The target is a RelE/StbE family mRNA interferase toxin from a type II toxin-antitoxin system of the Parcubacteria group: MPNKVTRIKYSPQFLRSVKKLPHHIQTKLEVREFIFKDDAFDARLDTHKLHGKDRDAWAYSIDHSYRVKFLFSDDGSVLYIKAGTHDEAY

The starting binder is a nanobody, numbered sequentially along its chain: QVQLQESGGGLVQPGGSLRLSCAASGFTVSRAVLSWVRQAPGEGREWVSSISAEGGTTYYADSVKGRFTIARDNVKNTLYLLMDSLKSDDTAVYYCAKSFLNVLSPDFLRYWGQGTQVTVSS

Structure prediction before any mutation:
Amino acid sequence: MPNKVTRIKYSPQFLRSVKKLPHHIQTKLEVREFIFKDDAFDARLDTHKLHGKDRDAWAYSIDHSYRVKFLFSDDGSVLYIKAGTHDEAY
Amino acid sequence: QVQLQESGGGLVQPGGSLRLSCAASGFTVSRAVLSWVRQAPGEGREWVSSISAEGGTTYYADSVKGRFTIARDNVKNTLYLLMDSLKSDDTAVYYCAKSFLNVLSPDFLRYWGQGTQVTVSS
């Protein structure tokens, strides 16, 4: 089972940002998180490392416009930082 | 696909009891944050009770503490609300709801059933 994510933590910033998403994007996020837990690097997610000021952070796609920014932890858990469009998340 | 179906509502006299059921599909109730919410005629929705995913900790609104019990049956994949000592103020449509991302907060209730009517009248 490559790249399985056993635990996801939600930052306060993520919780505030995710509530602002359109409801259809929130629904897609639930589906994408299910995929992410099974394999963080599943091709459907387009998971990638960020650069510049966010160089320790990663993102995966909810759809063509929306992303989740997150951090990997050493224990195999993940911390979600923010959800939003490309400009809002990065 | 998350689906929730409430049942068990009906007409009951004050002081009576009812058990509401919420059959779940598309997820495992033991791993979900689940809630009961009610809506009386002409009122907004009122949170009633929640059960957490981890440890199964239960939470109740002050208006129902000591009278209502939330429980789940992991074998039948069903959430229950056991209601005792019913009052006319408990008259409402009762909804079962699942939290978005399993966040323990009424603000994150995203998946809802159709509701079941509870009527308490003398």

The site comprises the target's strand residue Tyr10 and helical residues between Phe14 and Glu33. The nanobody meets it with its CDR3 loop, using positions 98 to 111. All structures here are computed, so every effect on binding is a prediction, not a measurement.

In the first round, binder Asn102 has no steady contact, Val103 rests on target Tyr10, and Asp107 pairs with target Lys19. Do Asn102Gly, Val103Ile and Asp107Glu reduce the binder's hold?

No, the predicted hold becomes far firmer, and this variant becomes the current lead. Gly102 makes a backbone hydrogen bond to target Tyr10, Ile103 additionally reaches target Leu15, and Glu107 keeps the salt bridge. Binder Leu101 gains target Leu29 and Glu33, while Arg110 loses its bond to target His23. The loop may seat more snugly, but no single mutation can take the credit.

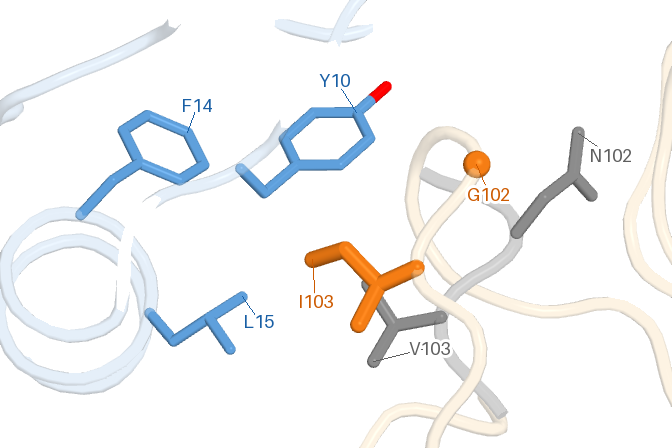
Val103Ile and Asn102Gly, old side chains gray and new orange, with target Tyr10, Phe14 and Leu15 in blue. Here and below, any dashes link polar atoms that lie close in one sampled model; the text counts only contacts that most of the models share.

Binder Lys98 forms a salt bridge with target Glu30, Tyr111 hydrogen-bonds to it, and Phe100 covers target Val18, Gln26 and Glu30. Would Lys98Arg, Phe100Trp and Tyr111Asn compromise the hold?

Yes, severely in the prediction, with no reliable bound arrangement. Reshaping so much around Glu30 may spoil the fit.

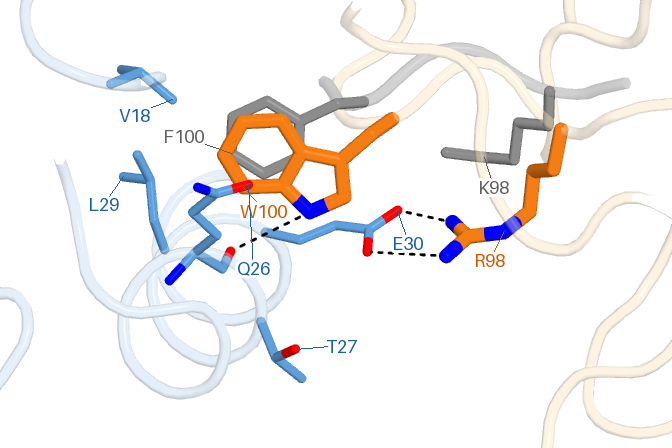
Phe100Trp and Lys98Arg near target Val18, Gln26 and Glu30.

Binder Ser30, in CDR1, lacks steady contact, while Gly102 bonds to target Tyr10 and Arg110 to target Gln26. With Ser30Arg, Gly102Asn and Arg110His, is binding tighter or looser than the current lead's?

Far looser, as modelled. The binder's placement is uncertain, and the contacts do not explain why.

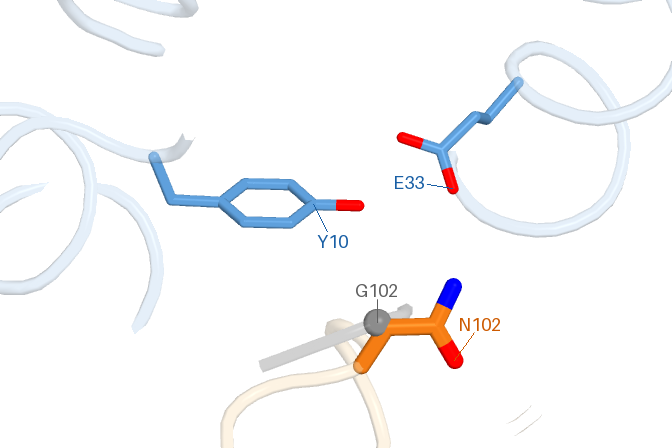
Gly102Asn overlaid on the earlier pose, near target Tyr10 and Glu33.

Binder Phe100 and Leu101 both touch target Glu30, Leu101 also nestles against target Tyr10, Phe14, Leu29 and Glu33, and Glu107 pairs with target Lys19. Do Phe100Thr, Leu101Tyr and Glu107Tyr disrupt association?

Yes, predicted association falls sharply, leaving no dependable contacts to read. Tyrosine may be too bulky for leucine's niche.

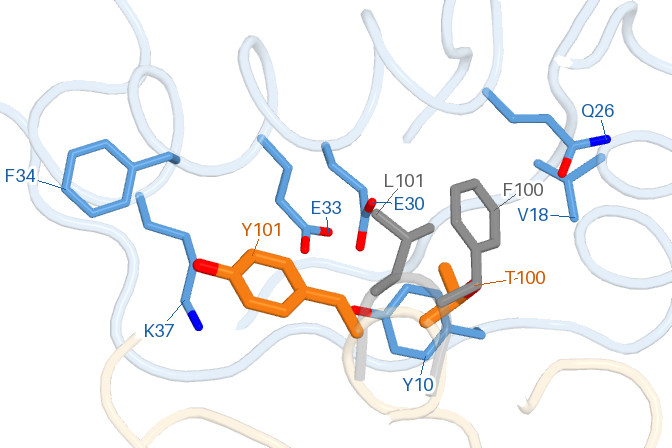
Leu101Tyr and Phe100Thr overlaid on the earlier pose, near target Tyr10, Gln26 and Glu30.

Binder Arg31 has no steady partner, Phe100 lies against target Val18, Gln26 and Glu30, and Arg110 bonds to that Gln26. What do Arg31Asp, Phe100Leu and Arg110His do to the strength of the complex?

They are predicted to strengthen it, and all three pass into the current lead. His110 hydrogen-bonds to target His23, Gln26 and Thr27 and rests against the first two. Leu100 gives up target Val18, Gly102 loses its Tyr10 bond, and Asp31 stays unengaged. The compact, polar histidine ring plausibly suits this helical patch, though its effect is not isolated.

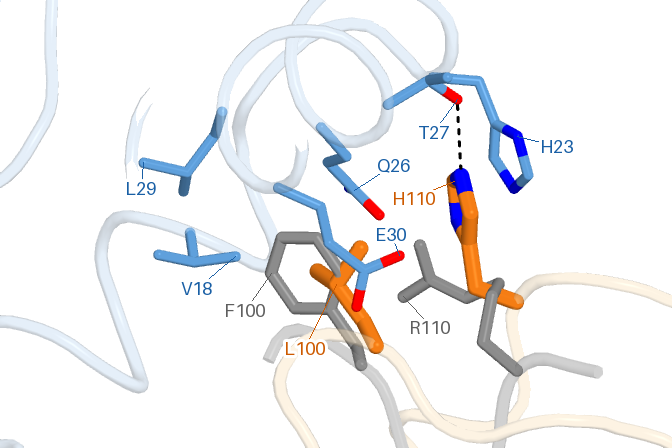
Arg110His and Phe100Leu near target His23, Gln26, Thr27 and Glu30.

Binder Leu100 now touches target Gln26 and Glu30, Leu101 fills its niche, and His110 holds the polar patch. Do Leu100Lys, Leu101Met and His110Ser reduce the hold?

Yes, the computed hold is greatly reduced, and no clear complex emerges. Serine is probably too short to replace histidine's contacts, and the leucine replacements may fit poorly.

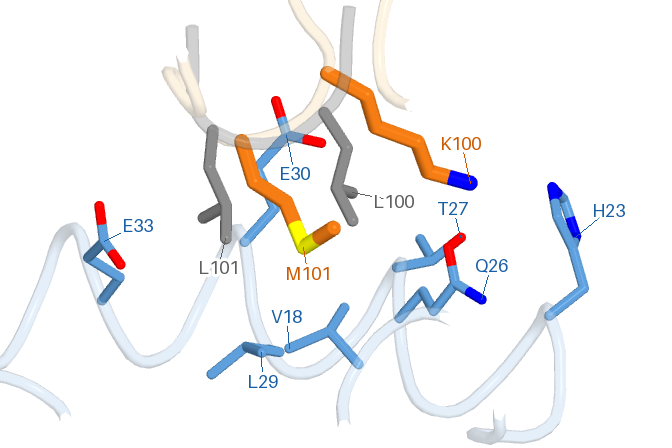
Leu101Met and Leu100Lys near target Gln26, Leu29 and Glu30.

Binder Leu100, Leu101 and Tyr111 all lean on target Glu30, which Leu101 also engages through a backbone hydrogen bond. Would Leu100Pro, Leu101Val and Tyr111Asn compromise the hold?

Very likely: predicted binding is much weaker, with no settled placement. Proline may distort the backbone beside that bond, while the smaller side chains offer less packing.

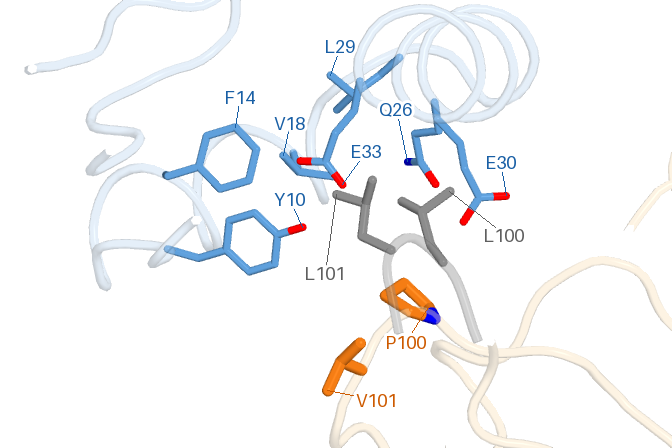
Leu101Val and Leu100Pro overlaid on the earlier pose, near target Tyr10, Phe14 and Glu30.

Binder Ser99 grazes target Glu30, Glu107 pairs with target Lys19, and Phe108 lies across target Leu15, Val18 and Lys19. Do Ser99Met, Glu107Pro and Phe108Met make binding tighter or looser?

Much looser, by prediction, and the bound geometry is unclear. Losing a flat ring while constraining the neighboring backbone could undo the packing there.

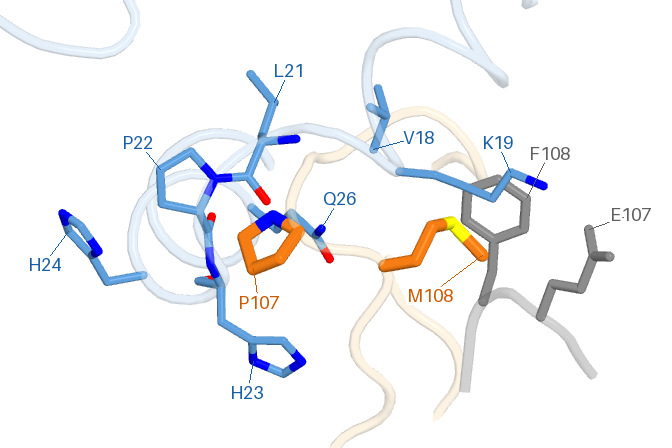
Phe108Met and Glu107Pro overlaid on the earlier pose, near target Val18 and Lys19.

Binder Gly102 now only brushes target Glu30, Ile103 contacts target Tyr10 and Leu15, and Glu107 bridges to target Lys19. Do Gly102Asn, Ile103Val and Glu107Ala disrupt association?

No, modelled association is about the same, and the current lead stays. Asn102 still brushes Glu30, Val103 loses Leu15, and Ala107 hardly reaches Lys19. The salt bridge appears dispensable, perhaps because water competes for such charges. Two first-round mutations are also reversed here, so their value may depend on context.

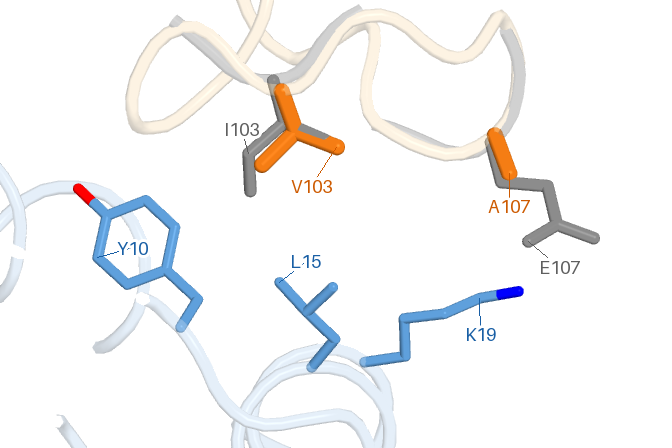
Ile103Val and Glu107Ala near target Tyr10, Leu15 and Lys19.

Binder Leu100 and Leu101 press against target Glu30 and its neighbors, while Phe108 covers target Leu15 and Val18. What do Leu100Gly, Leu101Ser and Phe108Trp do to the complex?

They weaken it greatly in the model, which finds no convincing fit. Removing both leucine side chains sacrifices hydrophobic surface that a larger ring elsewhere probably cannot replace.

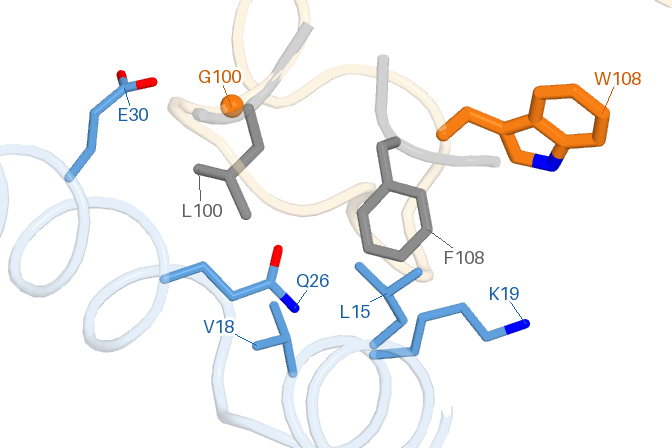
Phe108Trp and Leu100Gly overlaid on the earlier pose, near target Leu15, Val18 and Gln26.

Binder Leu101 and Tyr111 hydrogen-bond to target Glu30, and Glu107 pairs with target Lys19. Do Leu101Ser, Glu107Val and Tyr111Asn reduce the hold?

Yes, the expected hold drops steeply, and new contacts cannot be assigned. Since alanine is tolerated at 107, the smaller, polar residues at 101 and 111 are the likelier causes.

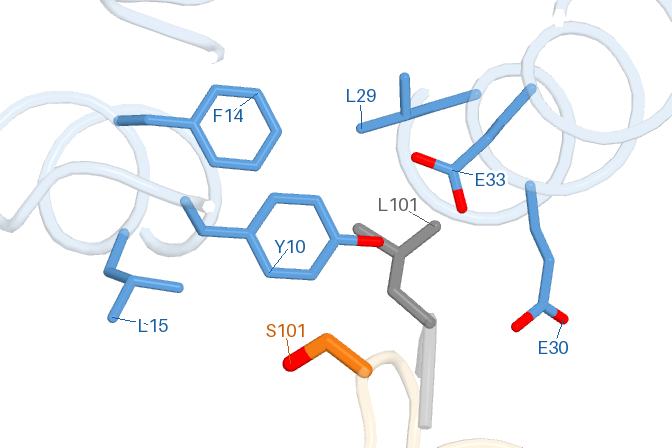
Leu101Ser overlaid on the earlier pose, near target Tyr10, Phe14 and Leu29.

Binder Ser99 skims target Glu30, Leu100 rests on it, and His110 bonds to target His23, Gln26 and Thr27. Would Ser99Ala, Leu100Phe and His110Lys compromise the hold?

Yes, predicted binding is weaker. Ala99 still skims Glu30, Phe100 regains target Val18, and Gly102 regains target Tyr10, but Lys110 trades histidine's network for a salt bridge to Glu30. That network seems to be worth more than these gains.

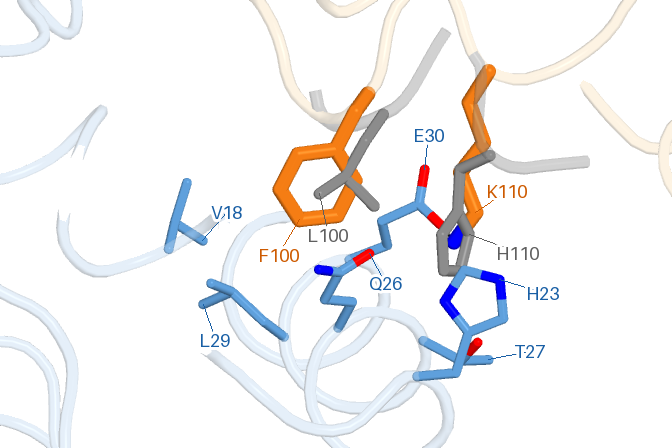
His110Lys and Leu100Phe near target Val18, His23, Gln26 and Glu30.

Binder Glu107 and Phe108 meet target Lys19, and Tyr111 bonds to target Glu30. With Glu107Thr, Phe108Trp and Tyr111Phe, is binding tighter or looser?

Far looser, the prediction says, with no trustworthy orientation. Phenylalanine lacks tyrosine's hydrogen-bonding hydroxyl, and tryptophan may crowd the helix; either could be responsible.

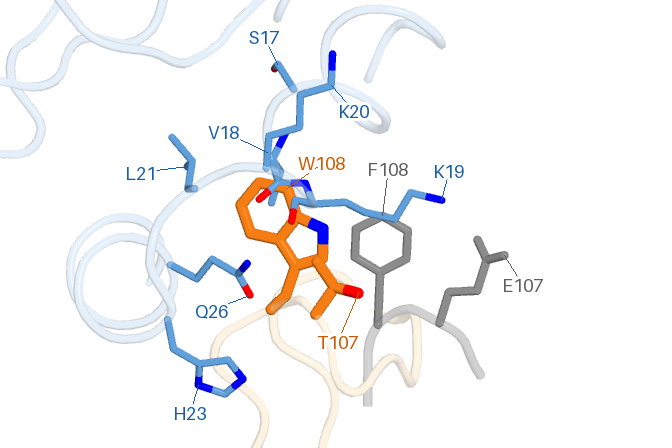
Phe108Trp and Glu107Thr overlaid on the earlier pose, near target Val18 and Lys19.

Binder Ser30 and Asp31 make no lasting contact, whereas Glu107 pairs with target Lys19. Do Ser30Arg, Asp31Gln and Glu107Asp disrupt association?

No, computed association is essentially unaffected, and the current lead is retained. Asp107 keeps the salt bridge and both CDR1 residues remain unengaged, which probably explains the tolerance.

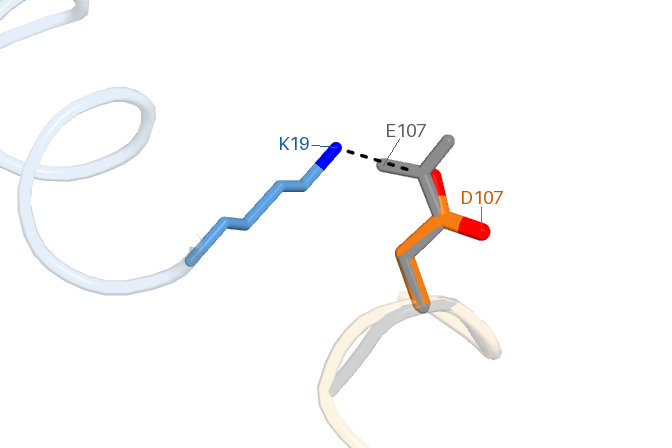
Glu107Asp beside target Lys19.

Binder Ile103 and Phe108 share target Leu15, and Tyr111 sits against target Glu30. What do Ile103Val, Phe108Tyr and Tyr111Arg do to the complex?

They are predicted to weaken it drastically, leaving its geometry unresolved. Valine is tolerated at 103 in an earlier round, so suspicion falls on the added hydroxyl at 108 or the lost ring at 111.

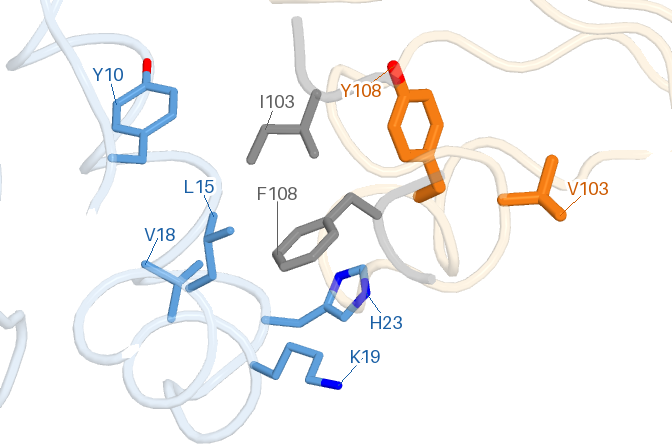
Phe108Tyr and Ile103Val overlaid on the earlier pose, near target Tyr10, Leu15 and Val18.

Binder Lys98 pairs with target Glu30, Leu100 touches target Gln26 and Glu30, and Ile103 meets target Tyr10 and Leu15. Do Lys98His, Leu100Gln and Ile103Tyr reduce the hold?

Yes, the modelled hold is far weaker, with no credible docking. Mostly neutral histidine would probably forfeit the salt bridge, and the other mutations may disturb nonpolar packing.

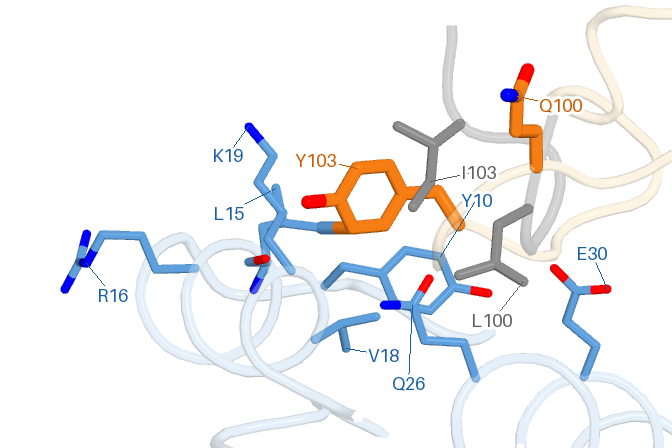
Ile103Tyr and Leu100Gln near target Tyr10, Leu15 and Gln26.

The best design overall comes from the fifth round and carries Arg31Asp, Phe100Leu, Asn102Gly, Val103Ile, Asp107Glu and Arg110His: QVQLQESGGGLVQPGGSLRLSCAASGFTVSDAVLSWVRQAPGEGREWVSSISAEGGTTYYADSVKGRFTIARDNVKNTLYLLMDSLKSDDTAVYYCAKSLLGILSPEFLHYWGQGTQVTVSS

It is predicted to bind far better than the start, with moderate confidence in its interface.

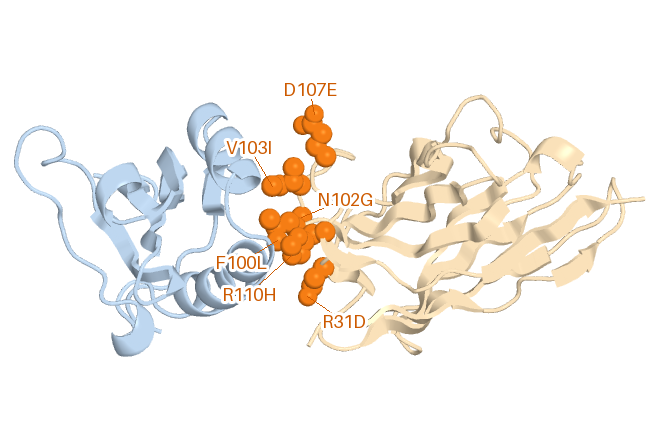
The final complex, target pale blue and binder pale orange, with side chains that differ from the start as orange spheres.

For this target, the predictions favor a CDR3 that combines closely fitted hydrophobic side chains with well-placed polar ones. That means leucine at 101 against target Tyr10, Phe14 and Leu29, phenylalanine at 108 over target Leu15 and Val18, leucine at 100, and isoleucine or valine at 103. They also favor a positive Lys98 and a hydrogen-bonding Tyr111 around target Glu30, with histidine at 110 facing target His23, Gln26 and Thr27.

Binder positions 30, 31, 102 and 107 appear more forgiving, at least in some combinations. Because the mutations come in groups, each preference is an inference, but the pattern argues against replacing Leu101, Phe108 or Tyr111, putting polar or tiny residues at 100, or introducing proline at 100 or 107.